# Fitting a Minibinder to an OmpR/PhoB-Type Domain

A tyrosine stood at the centre of this site, on a helix it shared with an aspartate and several arginines, with a histidine on a nearby loop. It belonged to our target, an OmpR/PhoB-type domain-containing protein from Alphaproteobacteria.

Target sequence: MLFYYSGTMLDGIKIFSSDSVWRQILSDFGATVPDSPDGADVNFDLLNIHLPASALDIKTAIQDVLDGDRLIIRNIFGHDIHLPAIQARIVIMLYKSGGMSGNDLRVALGYAPDATTHVVDTAIYQLRRTFGREFIQNNGGIYKIGKL

The starting minibinder, 93 residues long: MSEFYENMSEEELIEKLVEIMKRENPDKDEAYKIVKALYDILKKKLIAQGMDEDDIVDSIFGYLYYKLKEEIDEDKAFDILEELADRVVEADQ

Backbone model:
Amino acid sequence: MLFYYSGTMLDGIKIFSSDSVWRQILSDFGATVPDSPDGADVNFDLLNIHLPASALDIKTAIQDVLDGDRLIIRNIFGHDIHLPAIQARIVIMLYKSGGMSGNDLRVALGYAPDATTHVVDTAIYQLRRTFGREFIQNNGGIYKIGKL
Amino acid sequence: MSEFYENMSEEELIEKLVEIMKRENPDKDEAYKIVKALYDILKKKLIAQGMDEDDIVDSIFGYLYYKLKEEIDEDKAFDILEELADRVVEADQ
């Protein structure tokens, strides 16, 4: 069986993985593999892909995430817009869920539940500063996408 | 600027800031003095850790937002911190 494959299949995509084997595979396909999910375009740990997996399966799963994220951003803002990775992830998760607590967001981003981290709070502050306080509403500890 | 606040620890300054911001009509000039002292402490720490100067303001006020929303209505904390951040930036120029 001959596979046509490209070492540039994932060029220009920042993909986090906590697994050393997956980090090597993603890097071999051309991805930038940061040491943390912070700043990544895709968190591979959340895709639940296990070996054996074809290169096509890997590409398709990553592309499905990227295509869905772009559509959601466009639906929220009315046009394509670039956001810092954590901010983009939060906006997308809030849109899909209809609301999440700060703790839910931190866990979904891949941070330990018991970690004392303010990554989510800083991102919420930055989003509110960029788009106005009402862009992110807090109702009883549940964040939601609001008004632009 | 109050010299009293410049001698206080980060934890003490946050406690004082929370006390002031819990009032129905917080004294924004006193809050500014406390936030400026916090800013000066935290800026030195972040520069020593190698943070890009362009990221310092948002990082500090994101951190203060995190600390305050545990005790104070989050919308109120945002509104006050946004105003104070503008004052700190103006004073740095």

Every structure and binding outcome here was predicted from a model of the interface, and none was measured.

The binder met the target with its helices 4 and 5. Each variant was built on the best design so far, which I'll call the baseline, and compared with it.

## Helix 5 and the arginine patch

Let's begin with D58Q, E74W and L81I. Binder D58 had formed a salt bridge with target R129, E74 had hydrogen-bonded to target N138 and Y143, and L81 had grazed the target's central tyrosine, Y125. Predicted affinity decreased sharply, and the baseline stayed. No reliable pose emerged, so lost polar contacts were only a plausible cause.

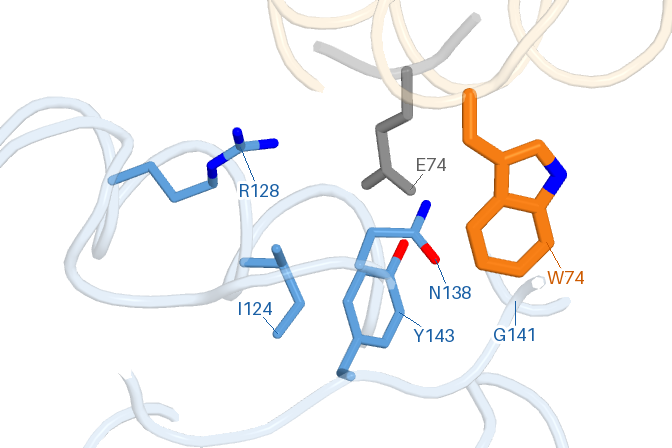
Binder mutation E74W, with the old side chain gray, the new one orange, and target I124, R128, N138, G141 and Y143 blue. Throughout, dashed lines are the polar contacts of just the one model drawn; the text follows the consensus of the predictions, so the two can differ.

Next came G62A and D79N. The binder's glycine had lain lightly against target T122 and Y125, while its aspartate had paired with target R133. Here too, predicted affinity fell steeply, and the variant was dropped. The binder could not be placed with confidence; crowding at 62 or the missing charge at 79 may have been responsible.

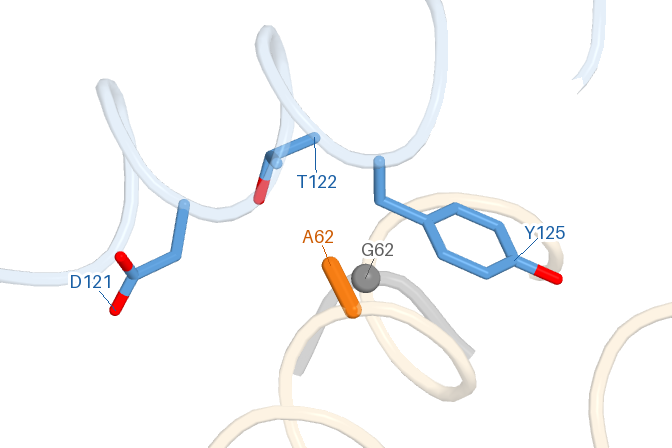
G62A beside target D121, T122 and Y125.

The third variant combined Y65L, D75P and E82S. Binder Y65 had rested on target D121 and Y125 and hydrogen-bonded to R128. Binder D75 had bridged to R128 and touched R133, and E82 had skimmed Y125 and R129. Predicted affinity decreased, so the starting design remained. Although S82 settled against R129, leucine hardly reached the target and proline kept only the R133 contact. Proline may also have strained helix 5.

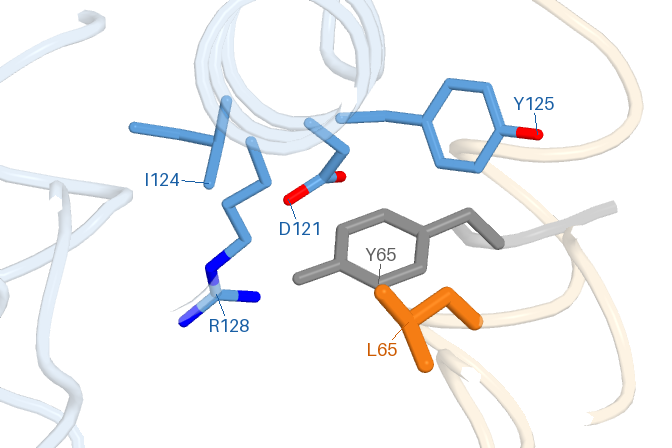
Y65L among target D121, I124, Y125 and R128.

Now consider E70K with E74D. Binder E70 had made no lasting target contact, whereas E74 had hydrogen-bonded to target N138 and Y143. Predicted affinity increased, and this pair entered the baseline. D74 kept the N138 bond and formed a salt bridge with target R128, while binder D75 gained one with R133. The shorter acid probably suited these arginines, though K70 may have contributed indirectly.

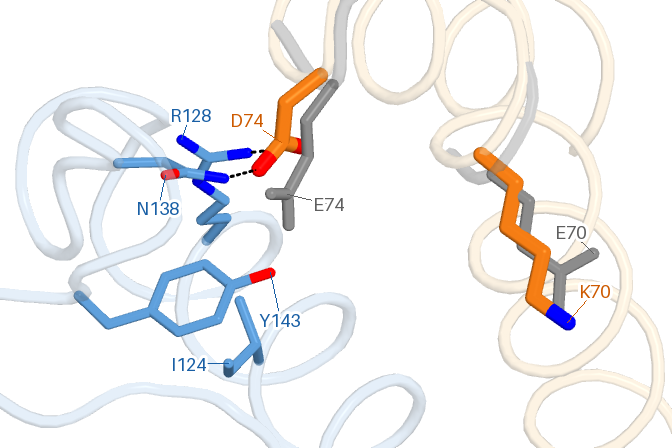
E74D and E70K, shown with target I124, R128, N138 and Y143.

## Around the central tyrosine

On that baseline, G62A was paired with E82Q. Binder G62 had brushed target H118, D121, T122 and Y125, and E82 had grazed Y125 and R129. The result was a decrease in predicted affinity, and neither mutation was kept. Alanine pressed against T122 and Y125, while binder D58 and Y63 lost their packing on target Q126 and H118, respectively. Perhaps even a methyl group held helix 4 away, but Q82, still just reaching R129, had also given up a charge.

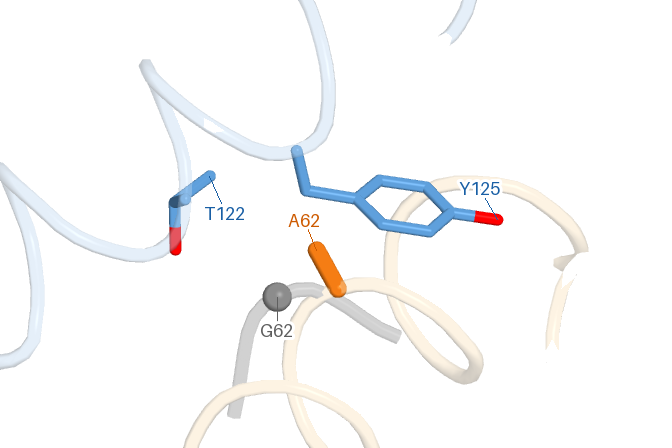
G62A next to target T122 and Y125.

F61V and F78Q replaced two of the binder's rings. Both had lain against target Y125, and F78 had also contacted R128, R129 and R133. Predicted affinity decreased greatly, leaving the baseline in place. Valine still touched Y125, and glutamine hydrogen-bonded to R128 and the Y125 backbone. Those new bonds apparently could not make up for the lost aromatic surface.

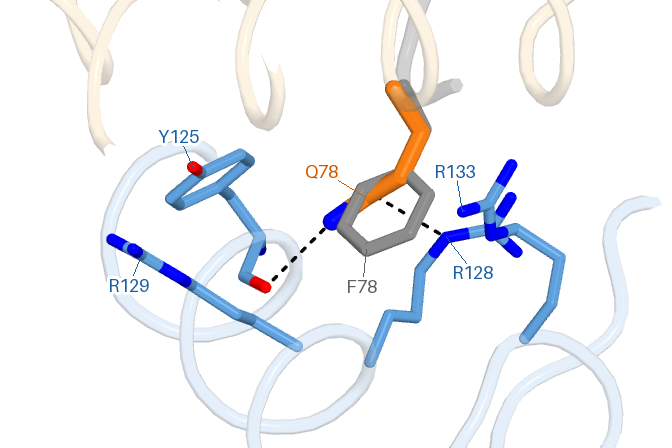
F78Q amid target Y125, R128, R129 and R133.

What about G62K with Y66E? Binder G62 had only brushed the target, and Y66 had leaned on target H118 and D121. A large drop in predicted affinity ruled the pair out. There was no dependable pose to inspect, but lysine may have lacked room, and glutamate may have been repelled by D121.

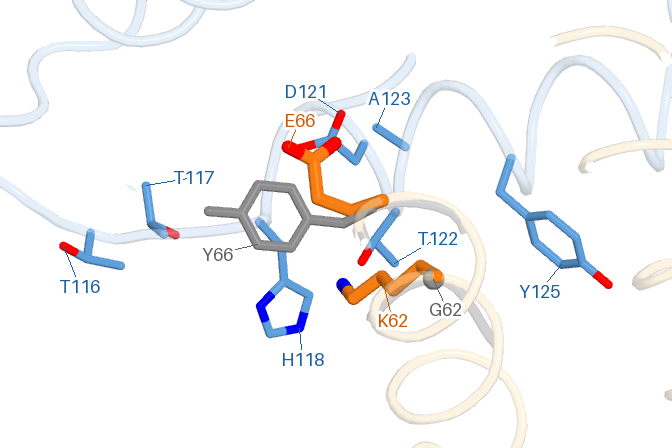
Y66E and G62K laid onto the earlier pose, near target H118, D121, T122 and Y125.

Y63A and Y65I exchanged two tyrosines on helix 4. Binder Y63 had contacted target H118, while Y65 had packed against D121, I124 and Y125 and hydrogen-bonded to R128. Predicted affinity increased, and both mutations were carried forward. Alanine still met H118, but isoleucine had no steady partner, and binder K69 lost its packing on D121. The contacts did not explain this gain.

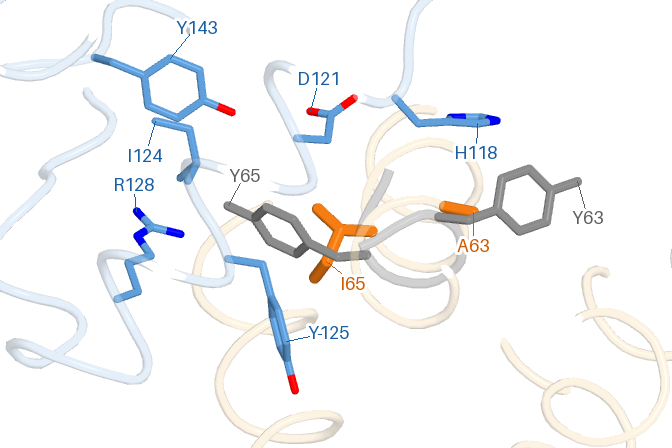
Y65I and Y63A with target H118, D121, I124, Y125 and R128.

## The aromatic contact and its flanking charges

The next variant carried F78H and D86E. Binder F78 had nestled among target Y125, R128, R129 and R133, and D86 had formed a salt bridge with R129. Predicted affinity decreased steeply, and the baseline held. In a shifted pose, histidine touched target I124 and hydrogen-bonded to Y143, E86 only skimmed R133, and binder D74 and D75 lost their bridges to R128. A smaller, more polar ring may have anchored helix 5 less well.

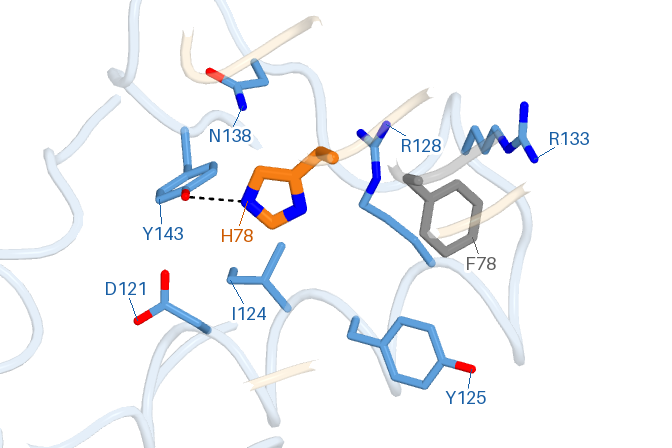
F78H with target I124, Y125, R128, R133 and Y143.

D86E then appeared alongside K69L. Both original binder residues had made salt bridges, D86 to target R129 and K69 to target D121. This variant was also set aside after a large decrease in predicted affinity. It gave no trustworthy pose. Leucine's inability to pair with D121 offered one explanation, but D86E, common to both variants, remained a suspect.

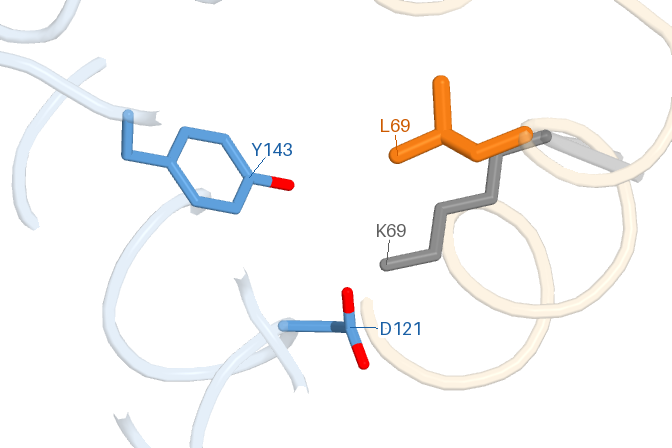
K69L near target D121 and Y143.

Then came D58K, D74G and F78I. Binder D58 had hydrogen-bonded to target Q126, D74 had engaged R128 and N138, and F78 had sat against Y125 and the arginines. Predicted affinity fell far below the baseline, and nothing was retained. The pose was uncertain, but removing two acids and adding a lysine near a basic surface could have hurt, as could losing the ring.

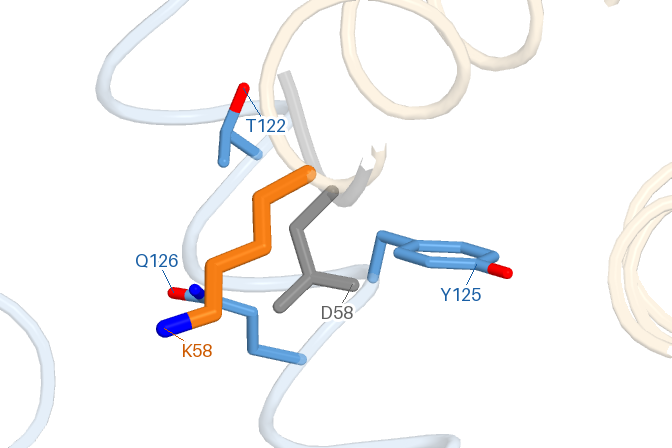
D58K laid onto the earlier pose, beside target T122, Y125 and Q126.

D58E, G62D and A63Y all lay on helix 4. Binder D58 had bonded to target Q126, G62 had grazed D121 and T122, and A63 had touched H118. Again predicted affinity decreased sharply, and the baseline stood. No convincing complex was modelled. An aspartate at 62 plausibly brought both bulk and like charge too close to D121.

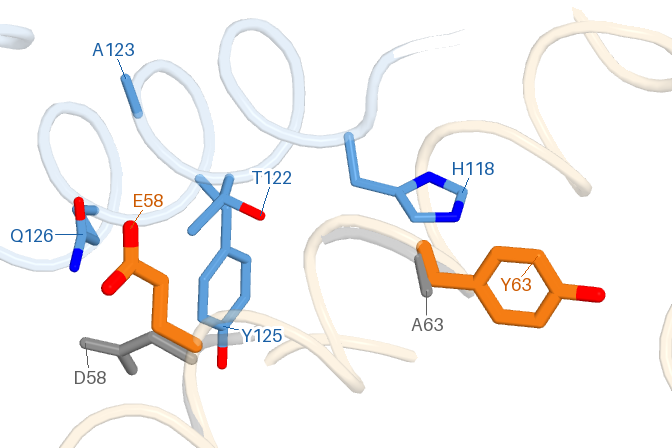
D58E and A63Y laid onto the earlier pose, with target H118, T122, Y125 and Q126.

Another variant joined D58E to F78Y, lengthening the binder acid that had met target Q126 and adding a hydroxyl to the ring that had met Y125 and the arginines. The decrease in predicted affinity was large, and both were discarded. Without a reliable pose, the cause stayed open: the hydroxyl may not have fitted, or the longer acid may have disturbed helix 4.

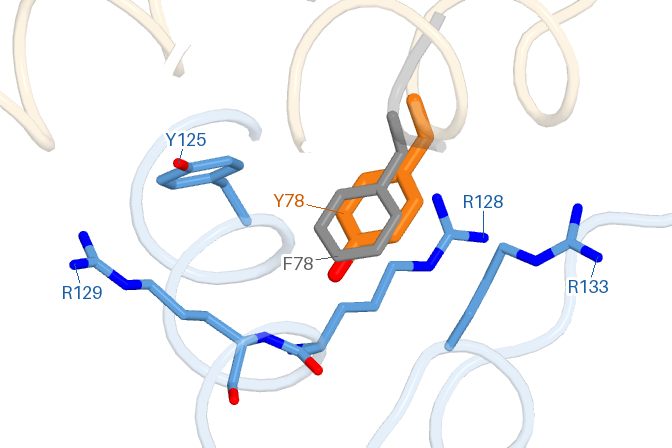
F78Y among target Y125, R128, R129 and R133.

## Helix 4 and the histidine loop

Now take three neighbours, V57D, D58G and S59D. Binder V57 had lacked a steady partner, D58 had bonded to target Q126, and S59 had just reached T122. Predicted affinity increased, making this the new baseline. D57 grazed Y125, the G58 backbone hydrogen-bonded to T122, and D59 held target H118 through both backbone and side chain. Elsewhere, binder I65 reached Y125 and D74 engaged G141 and Y143, although D74 and D75 lost their bridges to R128. Closer seating of helix 4 probably helped, but no single mutation could take the credit.

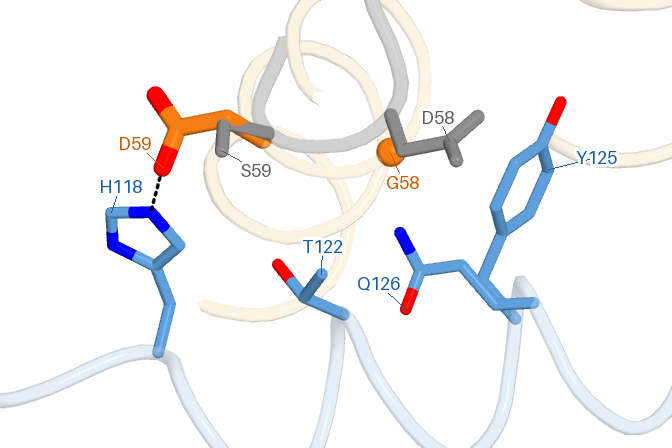
D58G and S59D with target H118, T122, Y125 and Q126.

D59K and I65Y followed, at binder positions that had contacted target H118 and Y125, respectively. Predicted affinity decreased greatly, so neither was adopted. The pose moved, lysine scarcely touched H118, and binder G58 lost its bond to T122. Y65 regained its hydrogen bond to target R128, and the bridges from D74 and D75 returned, apparently without compensating for the looser hold around the histidine.

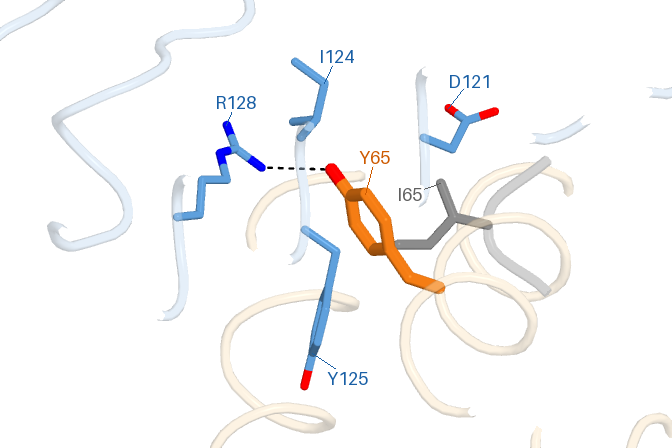
I65Y beside target D121, I124, Y125 and R128.

G62P came with I65E. Binder G62 had brushed target H118, D121 and T122, and I65 had rested on Y125. Predicted affinity dropped steeply, and the baseline was unchanged. The binder had no clear placement. Proline may have distorted helix 4, while glutamate may have put an unwelcome charge near D121.

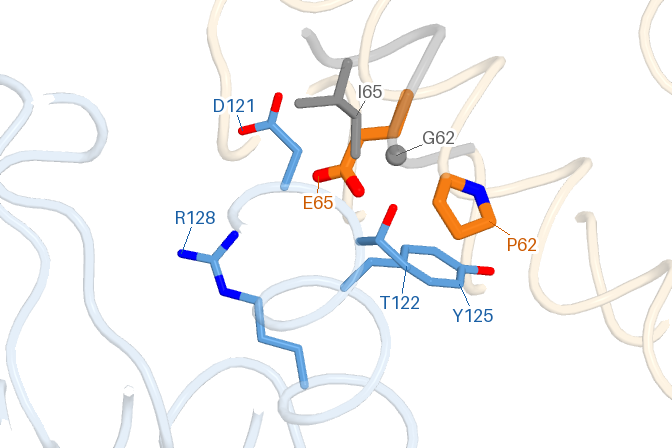
G62P and I65E with target D121, T122, Y125 and R128.

## The whole interface

The best design overall carried V57D, D58G, S59D, Y63A, Y65I, E70K and E74D. Its predicted affinity was far above that of the start, and its interface was modelled with confidence.

Final sequence: MSEFYENMSEEELIEKLVEIMKRENPDKDEAYKIVKALYDILKKKLIAQGMDEDDIDGDIFGALIYKLKKEIDDDKAFDILEELADRVVEADQ

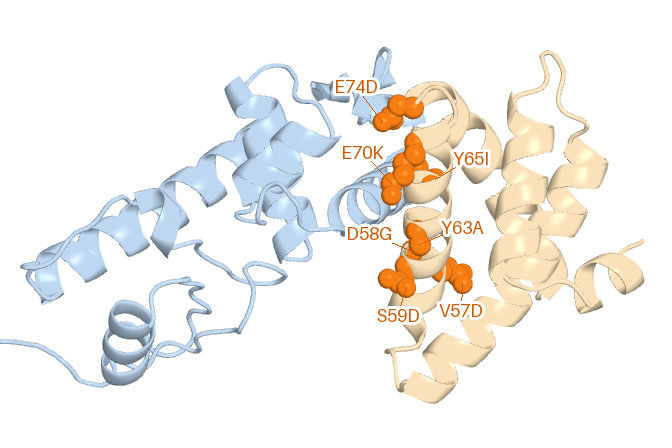
The final complex, with the target pale blue, the binder pale orange, and side chains that differ from the start as orange spheres.

So what did this target want? Mutations always came in groups, which made each preference an inference. On binder helix 4, the predictions favored glycine at 58, with its backbone bonded to target T122, and aspartate at 59 and alanine at 63 against target H118. Binder F61 and I65 supplied nonpolar surface for target Y125, Y66 covered the histidine loop, and K69 paired with target D121.

On helix 5, they favored a short acid at 74 for target N138 and Y143, and phenylalanine at 78 against I124, Y125 and Y143. Binder D75 touched N138, A85 touched Y125, and acids at 79 and 82 paired with target R128 and R133.

As for what to avoid, predicted affinity decreased in every variant that gave binder position 62 a side chain, replaced F78, or removed the charge at 69, 79 or 82. Overall, the predictions favored small residues where helix 4 approached the target, nonpolar packing around the central tyrosine, and acids facing the arginines.